The target is a DUF1330 domain-containing protein from Pseudomonadota, and the sequence shown may be a single domain of it.

Target sequence: MKGYWLILGSDVKDAVAQDQYAALWKPIASRFQAKVRVLDASVVLREAHTTRRVVVVEFPSVALARACYDDAAYQDAIQFALVASHRELLIIEGDLA

Starting minibinder, 88 residues: SKEQELIREAARLSAEGAKELKKIFKEAMKTGDFEKGREKGLKAHKKYMAKVEKEYGSNPKAFRIAKAQLDYWLMEHEEKLAEEEANQ

Structure prediction before any mutation:
Amino acid sequence: MKGYWLILGSDVKDAVAQDQYAALWKPIASRFQAKVRVLDASVVLREAHTTRRVVVVEFPSVALARACYDDAAYQDAIQFALVASHRELLIIEGDLA
Amino acid sequence: SKEQELIREAARLSAEGAKELKKIFKEAMKTGDFEKGREKGLKAHKKYMAKVEKEYGSNPKAFRIAKAQLDYWLMEHEEKLAEEEANQ
């Protein structure tokens, strides 16, 4: 069993803010052993009201997925992500791939 | 909050640095002068680091966040130039 972030987002409306988030995310991802697993070729939108992008982040455990979100460095980084686009972030436990 | 506002204000300077590095990279790709692209990238990084230090050096969190972003832009800039030069 692993932990996952499921991120359902709009199009990016502020590309610089998205880059600012990415810069802060990289060392955080390493600390929590996070792997971005985007299934771009298999993502097909059917009943998507506001969702235009899907990002899947895989963690070794749901405890790490929760701890990453609550980490002080991530909470600083998230403010740039929330400027860049609208998104829903859900944390689940499972084996998605 | 007021700390979050200071972080966003300092991040505006890092955003200016990112825009300048993207411009420098585009010029290097157009001219093929990758060494000048590296030299200009270092100069831009030093310029924006000095601005962030002058304006936000007394706010440790805002400074660290802006510095991390500026350092990341420079690293990415140098990696992209090296990749393009190796492909010639």

The target's site is helical, with V16, D19, Q20, A23, L24, K26 and P27 in one stretch and D76, Q79, F80 and V83 in another. The starting binder meets it with I7, A11 and S14 from helix 1 and K61, I65, Q69, Y72 and W73 from helix 3.

Every structure and effect here comes from a model's prediction of the interface, not from measurement. Each mutant is made from, and compared with, the working design, meaning the best binder so far. All mutations are in the binder.

## Mutant 1

What do A11->I and K22->Y, both in helix 1, do to the complex?

They are predicted to destabilize it greatly, and the starting design stays. A11 rests against target F80 and makes a backbone hydrogen bond to target Q20, while K22 only grazes target D19. The mutant cannot be placed reliably. Isoleucine may crowd the space that alanine fills, though its effect is not isolated.

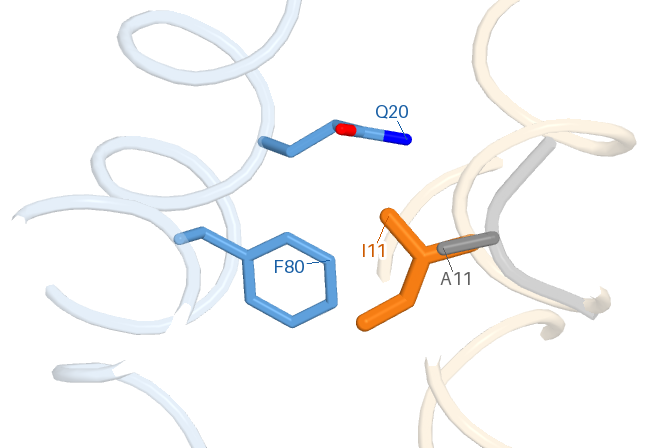
A11->I laid onto the earlier pose, with the old side chain gray, the new one orange, and target Q20 and F80 blue. Only one of the repeated predictions is pictured each time, with dashes for its possible hydrogen bonds; the text counts only contacts that most of the models share.

## Mutant 2

How does helix 3 take the charges of I65->K and Y72->D?

A large destabilization is predicted, and neither is kept. I65 lies against target L24, D76 and F80, and Y72 against target A23 and K26. No trustworthy arrangement emerges for the mutant. Opposite charges are nearby for both new residues, but probably cannot repay the loss of nonpolar packing.

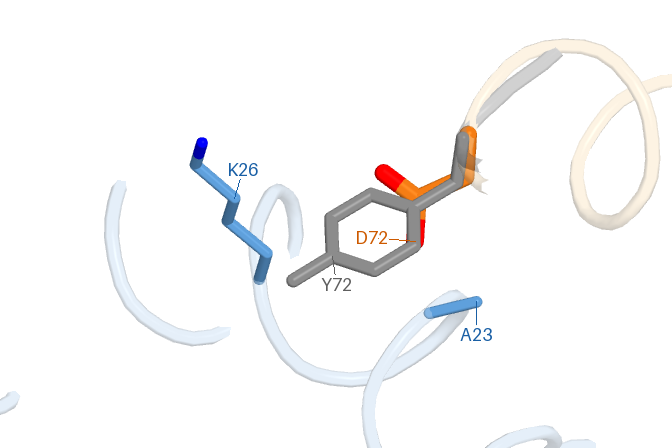
Y72->D laid onto the earlier pose, beside target A23 and K26.

## Mutant 3

What follows from Q4->K, A15->S and A18->G in helix 1?

The trio is predicted to stabilize the complex greatly, and this mutant becomes the working design. Where A15 only brushes target V16 and Q20, the hydroxyl of S15 hydrogen-bonds to Q20. Binder Q69 also gains a hydrogen bond to that residue's backbone. Position 4 still just skims target Q79, and position 18 has no lasting contact either way. The new bonds are a plausible cause, but the three mutations share the credit.

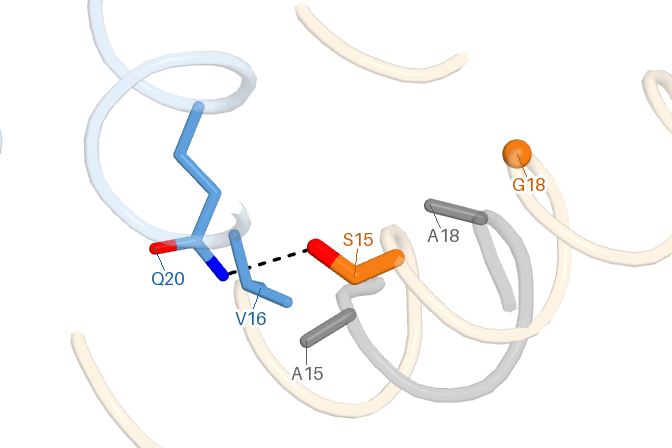
A15->S and A18->G, with target V16 and Q20.

## Mutant 4

How do I7->H, A11->K and S15->N fare together?

They are predicted to destabilize the complex severely and are dropped. In the working design, I7 and A11 cover target F80, while S15 and the backbone bond at A11 engage target Q20. The mutant's placement is uncertain. Polar and charged groups would presumably suit the F80 ring poorly, and lysine needs far more room than alanine.

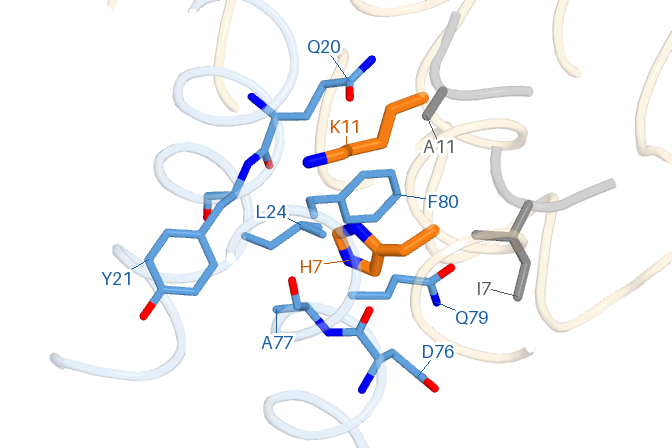
I7->H and A11->K laid onto the earlier pose, among target residues including Q20, L24 and F80.

## Mutant 5

What happens when S15->A in helix 1 joins W73->Y in helix 3?

The prediction is a much less stable complex, so S15 and W73 remain. Alanine has no hydroxyl to offer target Q20, and binder Q69 loses its bond to the Q20 backbone too. W73 spans target D19, Q20 and A23, whereas the smaller tyrosine reaches only D19. Binder Y72 picks up target A22, evidently without making up the difference.

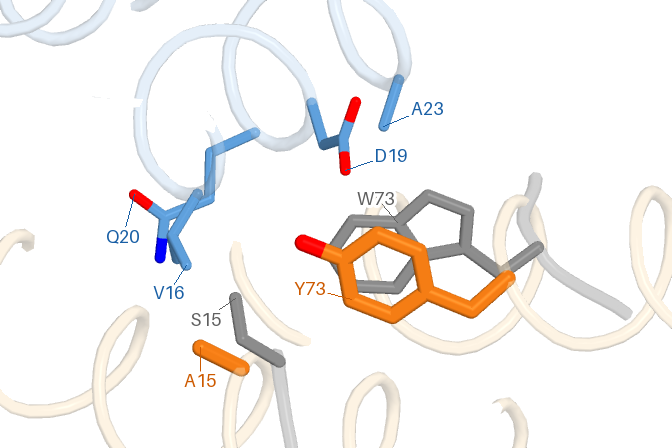
W73->Y and S15->A, with target V16, D19, Q20 and A23.

## Mutant 6

What is the effect of Q69->R and Y72->Q in helix 3?

The pair is predicted to destabilize the complex strongly and is set aside. R69 hydrogen-bonds to target Q20 and keeps L24 but leaves A23. Q72 trades the ring's packing against target A23 and K26 for a bond to the A23 backbone and contact with L24. The binder shifts, bringing helix 1 against target Q79 and V83. That helix loses its A11 and S15 bonds to target Q20 and a salt bridge from K22 to target D19, which may outweigh the gains.

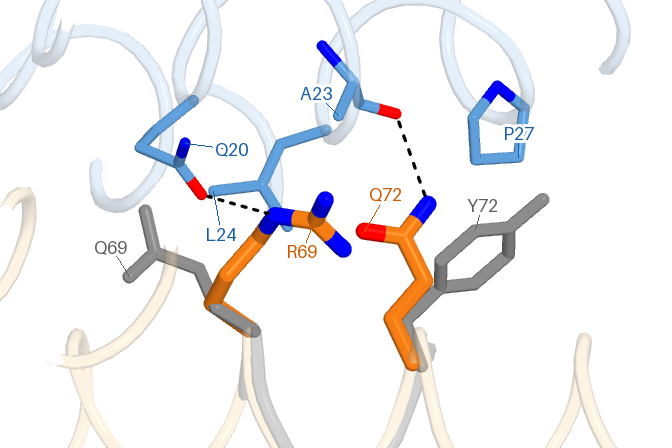
Q69->R and Y72->Q near target Q20, A23, L24 and P27, with the old binder laid onto the new pose.

## Mutant 7

At the edge of the interface, what do R8->H, R12->L and A68->W do?

They are predicted to destabilize the complex sharply, and none is retained. R8, R12 and A68 make only glancing contact with target Q79, Q20 and L24, respectively. The mutant has no dependable pose, so contacts do not explain the result. One possibility is that tryptophan is too large for position 68 of helix 3.

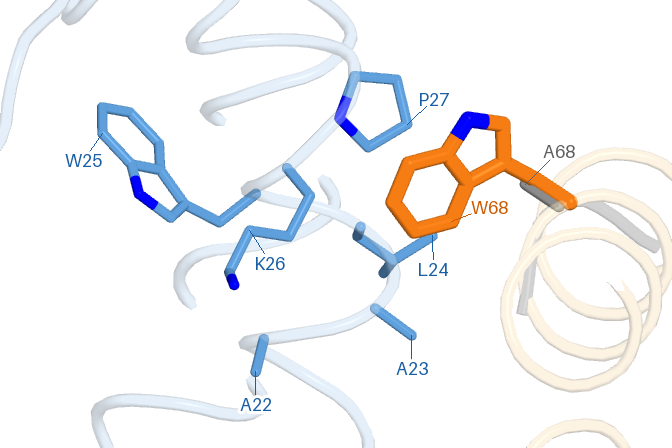
A68->W laid onto the earlier pose, beside target residues A22 through P27.

## Mutant 8

How does the complex respond to K4->L, I7->L and Q69->H?

It is predicted to be heavily destabilized, leaving the working design unchanged. K4 is peripheral, but I7 sits against target F80, and Q69 bonds to the target's Q20 backbone while contacting A23 and L24. The new contacts are uncertain. Leucine's different branching or histidine's rigid ring could disturb the fit.

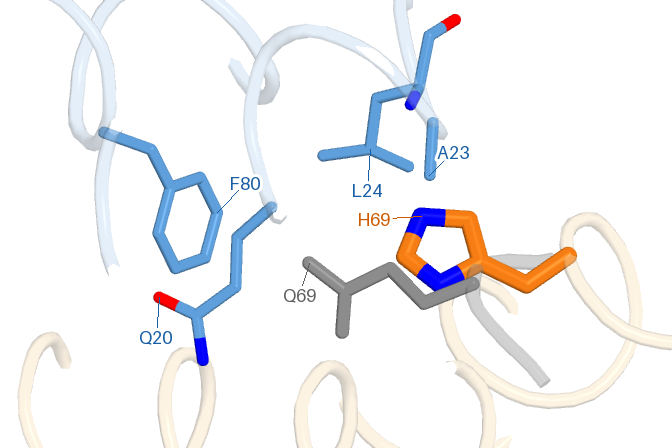
Q69->H, with target Q20, A23, L24 and F80.

## Mutant 9

What comes of pairing K4->S with Q69->L?

A large loss of stability is predicted, and both are discarded. S4 gives up a faint contact with target Q79. L69 lies against target Q20 and L24, but no longer meets A23 and has no amide to bond with the Q20 backbone. Those losses make position 69 the likelier cause.

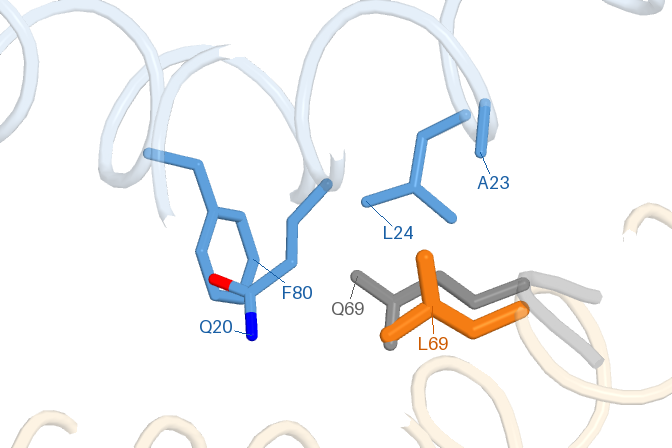
Q69->L, with target Q20, A23, L24 and F80.

## Mutant 10

What do R8->E and A11->L bring to helix 1?

They are predicted to destabilize the complex greatly and go no further. One reverses a charge near target Q79, and the other enlarges the alanine next to target Q20 and F80. The mutant cannot be positioned with confidence, but crowding at position 11 would agree with the isoleucine and lysine mutants.

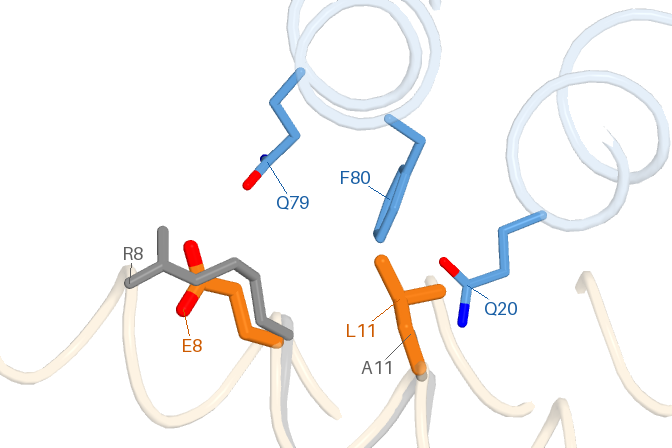
A11->L and R8->E laid onto the earlier pose, with target Q20, Q79 and F80.

## Mutant 11

What if A11->L comes with K22->S instead?

Again a severe destabilization is predicted, and the working design stands. Serine removes the charge that K22 pairs with target D19, and no reliable pose is found. Enlarging A11 has fared badly with varied companions, which suggests little room beside target Q20 and F80.

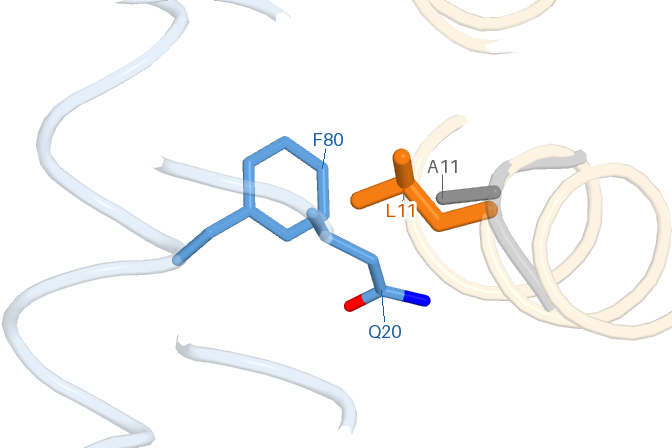
A11->L laid onto the earlier pose, with target Q20 and F80.

## Mutant 12

How do R8->K, R12->L and W73->Y affect the complex?

Its predicted stability is about the same, and the mutant is not adopted. Y73 leaves target Q20 but keeps A23 and hydrogen-bonds to D19. K8 and L12 have little contact with the target. Binder A11 settles against target Q20, while K22 loses its bridge to target D19 and K61 its packing against target D76. Gains and losses may cancel. Since tyrosine is tolerated here, suspicion in mutant 5 falls more on S15->A.

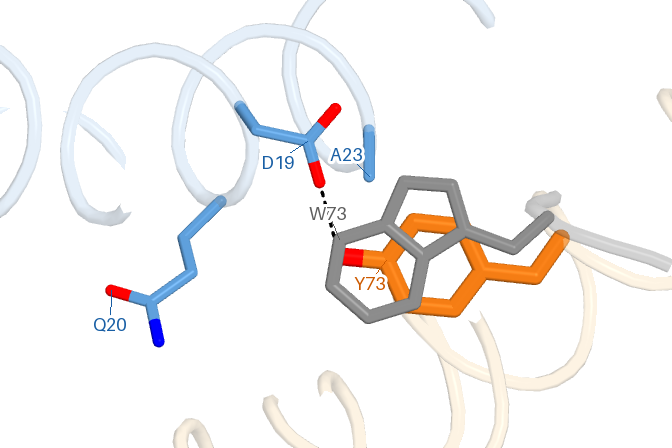
W73->Y, with target D19, Q20 and A23.

## Mutant 13

What results from I65->L and Q69->F, a turn apart on helix 3?

These mutations are predicted to destabilize the complex strongly and are not kept. I65 and Q69 both contact target L24, and Q69 also bonds to the target's Q20 backbone. With the mutant's pose in doubt, it is only an inference that leucine and the large ring compete for space.

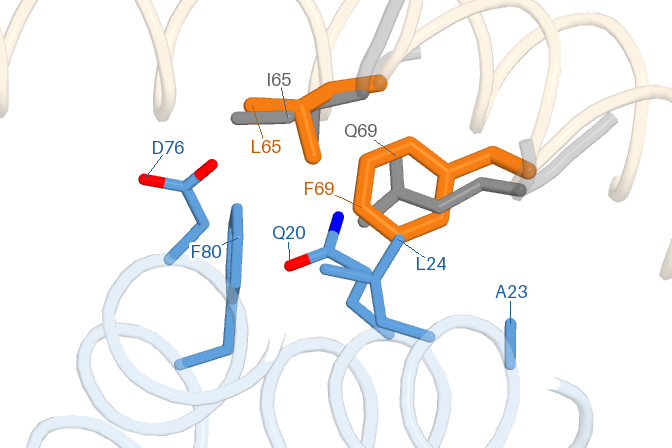
Q69->F and I65->L, with target Q20, A23, L24, D76 and F80.

## Mutant 14

How does Q69->F fare alongside R12->M and I65->A?

Predicted stability is essentially unchanged, and the working design stays. The binder shifts, with F69 against target Q20 and F80, A65 against target Q79 and F80, and M12 out of steady contact. Binder I7 moves from target F80 to Q79 and V83, S14 replaces S15 in bonding to target Q20, and the K22 salt bridge is lost. Compared with mutant 13, the small alanine may make room for the ring.

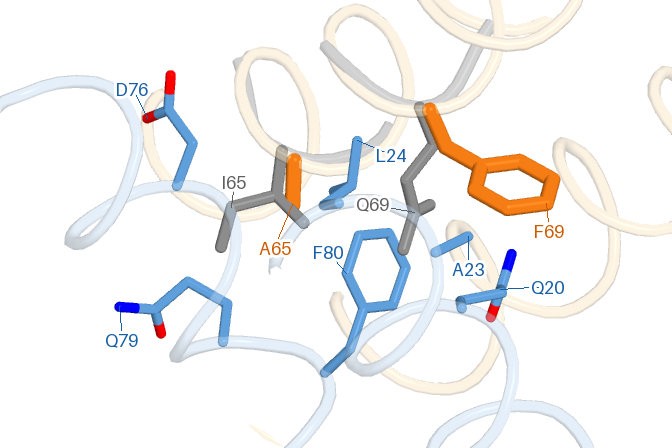
Q69->F and I65->A near target Q20, L24, Q79 and F80, with the old binder laid onto the new pose.

## Mutant 15

What do I7->V and Q69->P do together?

They are predicted to destabilize the complex by a wide margin and are dropped. In a shifted pose, V7 meets target Q79 instead of F80, and P69 contacts target Q20 and F80. Positions 11, 15 and 69 lose their hydrogen bonds to target Q20, and K22 its bridge to target D19. Proline, which lacks a backbone NH, may also distort helix 3.

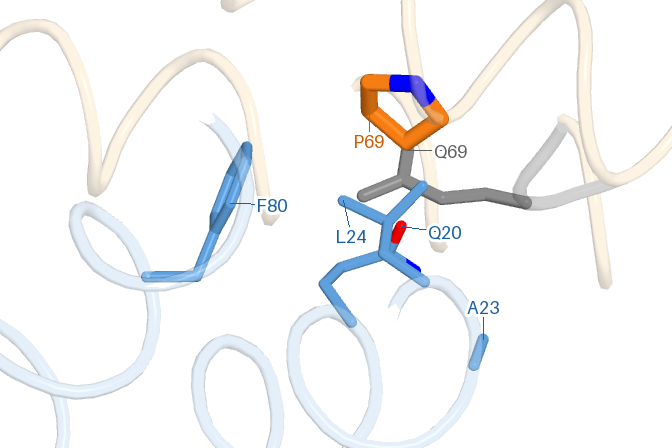
Q69->P, with target Q20, A23, L24 and F80.

## Mutant 16

What is the outcome of R12->K and S15->M in helix 1?

The complex is predicted to be destabilized, so neither carries forward. Lysine, like arginine, only grazes target Q20. M15 leans on target V16 but cannot replace serine's hydrogen bond to Q20. As with alanine in mutant 5, the hydroxyl seems worth more here than a nonpolar contact.

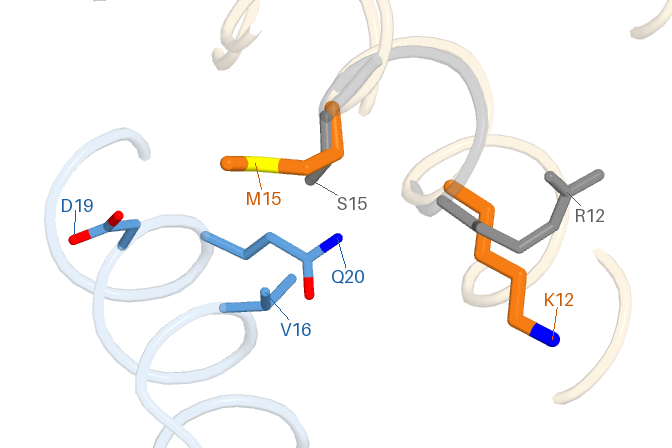
S15->M and R12->K, with target V16, D19 and Q20.

## Mutant 17

What happens with R8->F in helix 1 and Q69->M in helix 3?

They are predicted to stabilize the complex, and this mutant becomes the working design. R8 hardly reaches target Q79, whereas F8 lies across Q79, F80 and V83. M69 gives up glutamine's hydrogen bond but fits against target Q20, A23, L24 and F80. Binder K61 loses its packing against target D76. Fuller burial of the nonpolar patch around target F80 probably helps, and flexible methionine may reach where branched leucine does not. Neither mutation is tested alone.

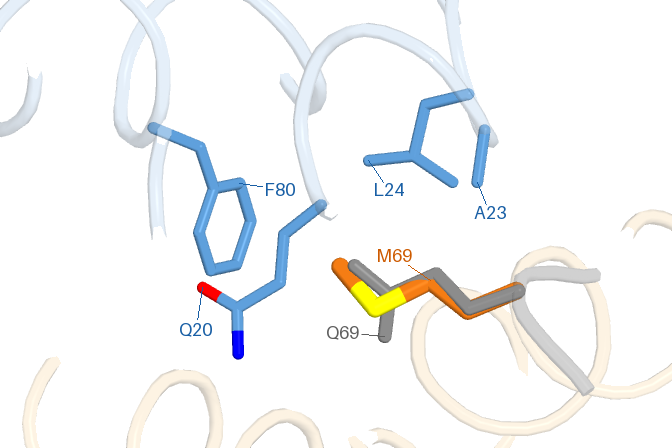
Q69->M, with target Q20, A23, L24 and F80.

## Mutant 18

How do M69->L and W73->R in helix 3 change matters?

A large destabilization is predicted, so M69 and W73 stay. Leucine retains target Q20 and L24 but loses A23 and F80. Arginine exchanges tryptophan's packing against target Q20 and A23 for a salt bridge to D19 and a hydrogen bond to its backbone. Meanwhile, binder K22 and K61 lose their bridges to target D19 and D76. The new polar contacts apparently cannot offset these losses.

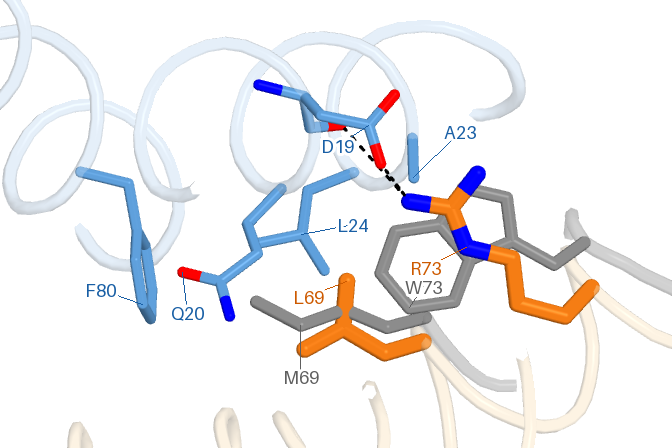
M69->L and W73->R, with target D19, Q20, A23, L24 and F80.

## Mutant 19

What follows from K22->M in helix 1 and R64->L in helix 3?

The pair is predicted to destabilize the complex and is not adopted. K22 forms a salt bridge with target D19, and R64 with target D76. Neither uncharged replacement stays in touch with the target, although binder K61 regains its packing against D76. This suggests that at least one of the bridges contributes.

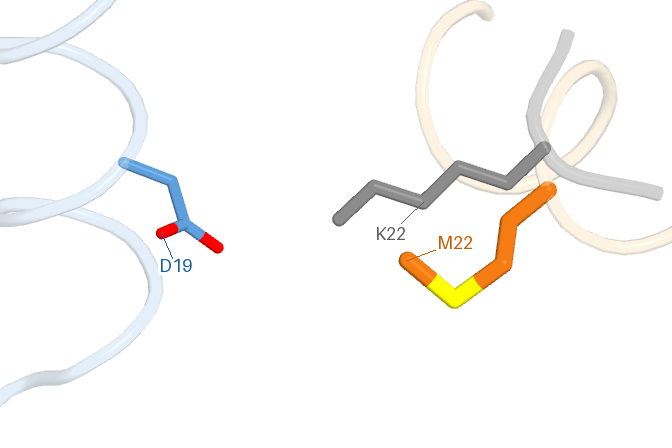
K22->M, with target D19.

## The resulting design

The best design overall is mutant 17, which carries Q4->K, R8->F, A15->S, A18->G and Q69->M. Its complex is predicted to be far more stable than the starting one, and its interface is modelled with confidence.

Final sequence: SKEKELIFEAARLSSEGGKELKKIFKEAMKTGDFEKGREKGLKAHKKYMAKVEKEYGSNPKAFRIAKAMLDYWLMEHEEKLAEEEANQ

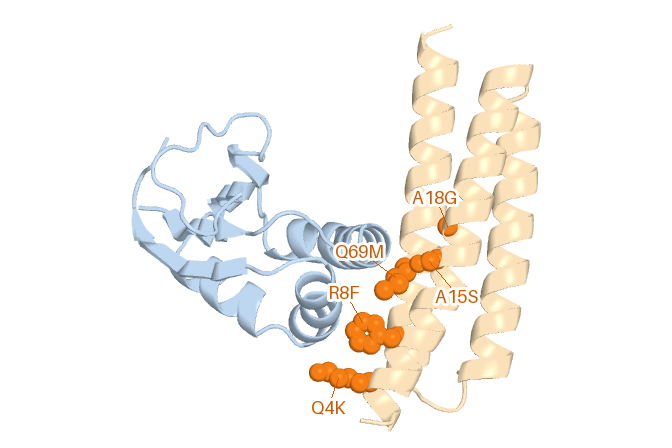
The whole final complex, with the target pale blue, the binder pale orange, and side chains that differ from the start as orange spheres.

## What this target wants

The predictions favor nonpolar cover for target F80 and its neighbors L24 and V83: isoleucine at binder positions 7 and 65, with phenylalanine at 8 and methionine at 69, a pair introduced together. Aromatic residues at 72 and 73 extend that cover over target A23, and tyrosine can replace tryptophan at 73 in one setting.

Around target Q20, they favor small side chains on helix 1, with alanine at 11 and a hydrogen-bonding serine at 15. Positive charges suit the acidic flanks, where binder K22 faces target D19 and binder K61 and R64 face target D76. Position 12 appears comparatively tolerant.

Judging from combined mutations, the predictions disfavor bulk at 11 and perhaps 68, lysine at 65 with aspartate at 72, loss of the serine at 15, and removal of the charges at 22 and 64 together. At 69, being nonpolar is not enough: mutants with leucine or proline fare poorly, as do those with histidine or arginine, and phenylalanine only breaks even in a mutant with alanine at 65. The favored side chain there is long, unbranched and uncharged, able to reach from target A23 to F80.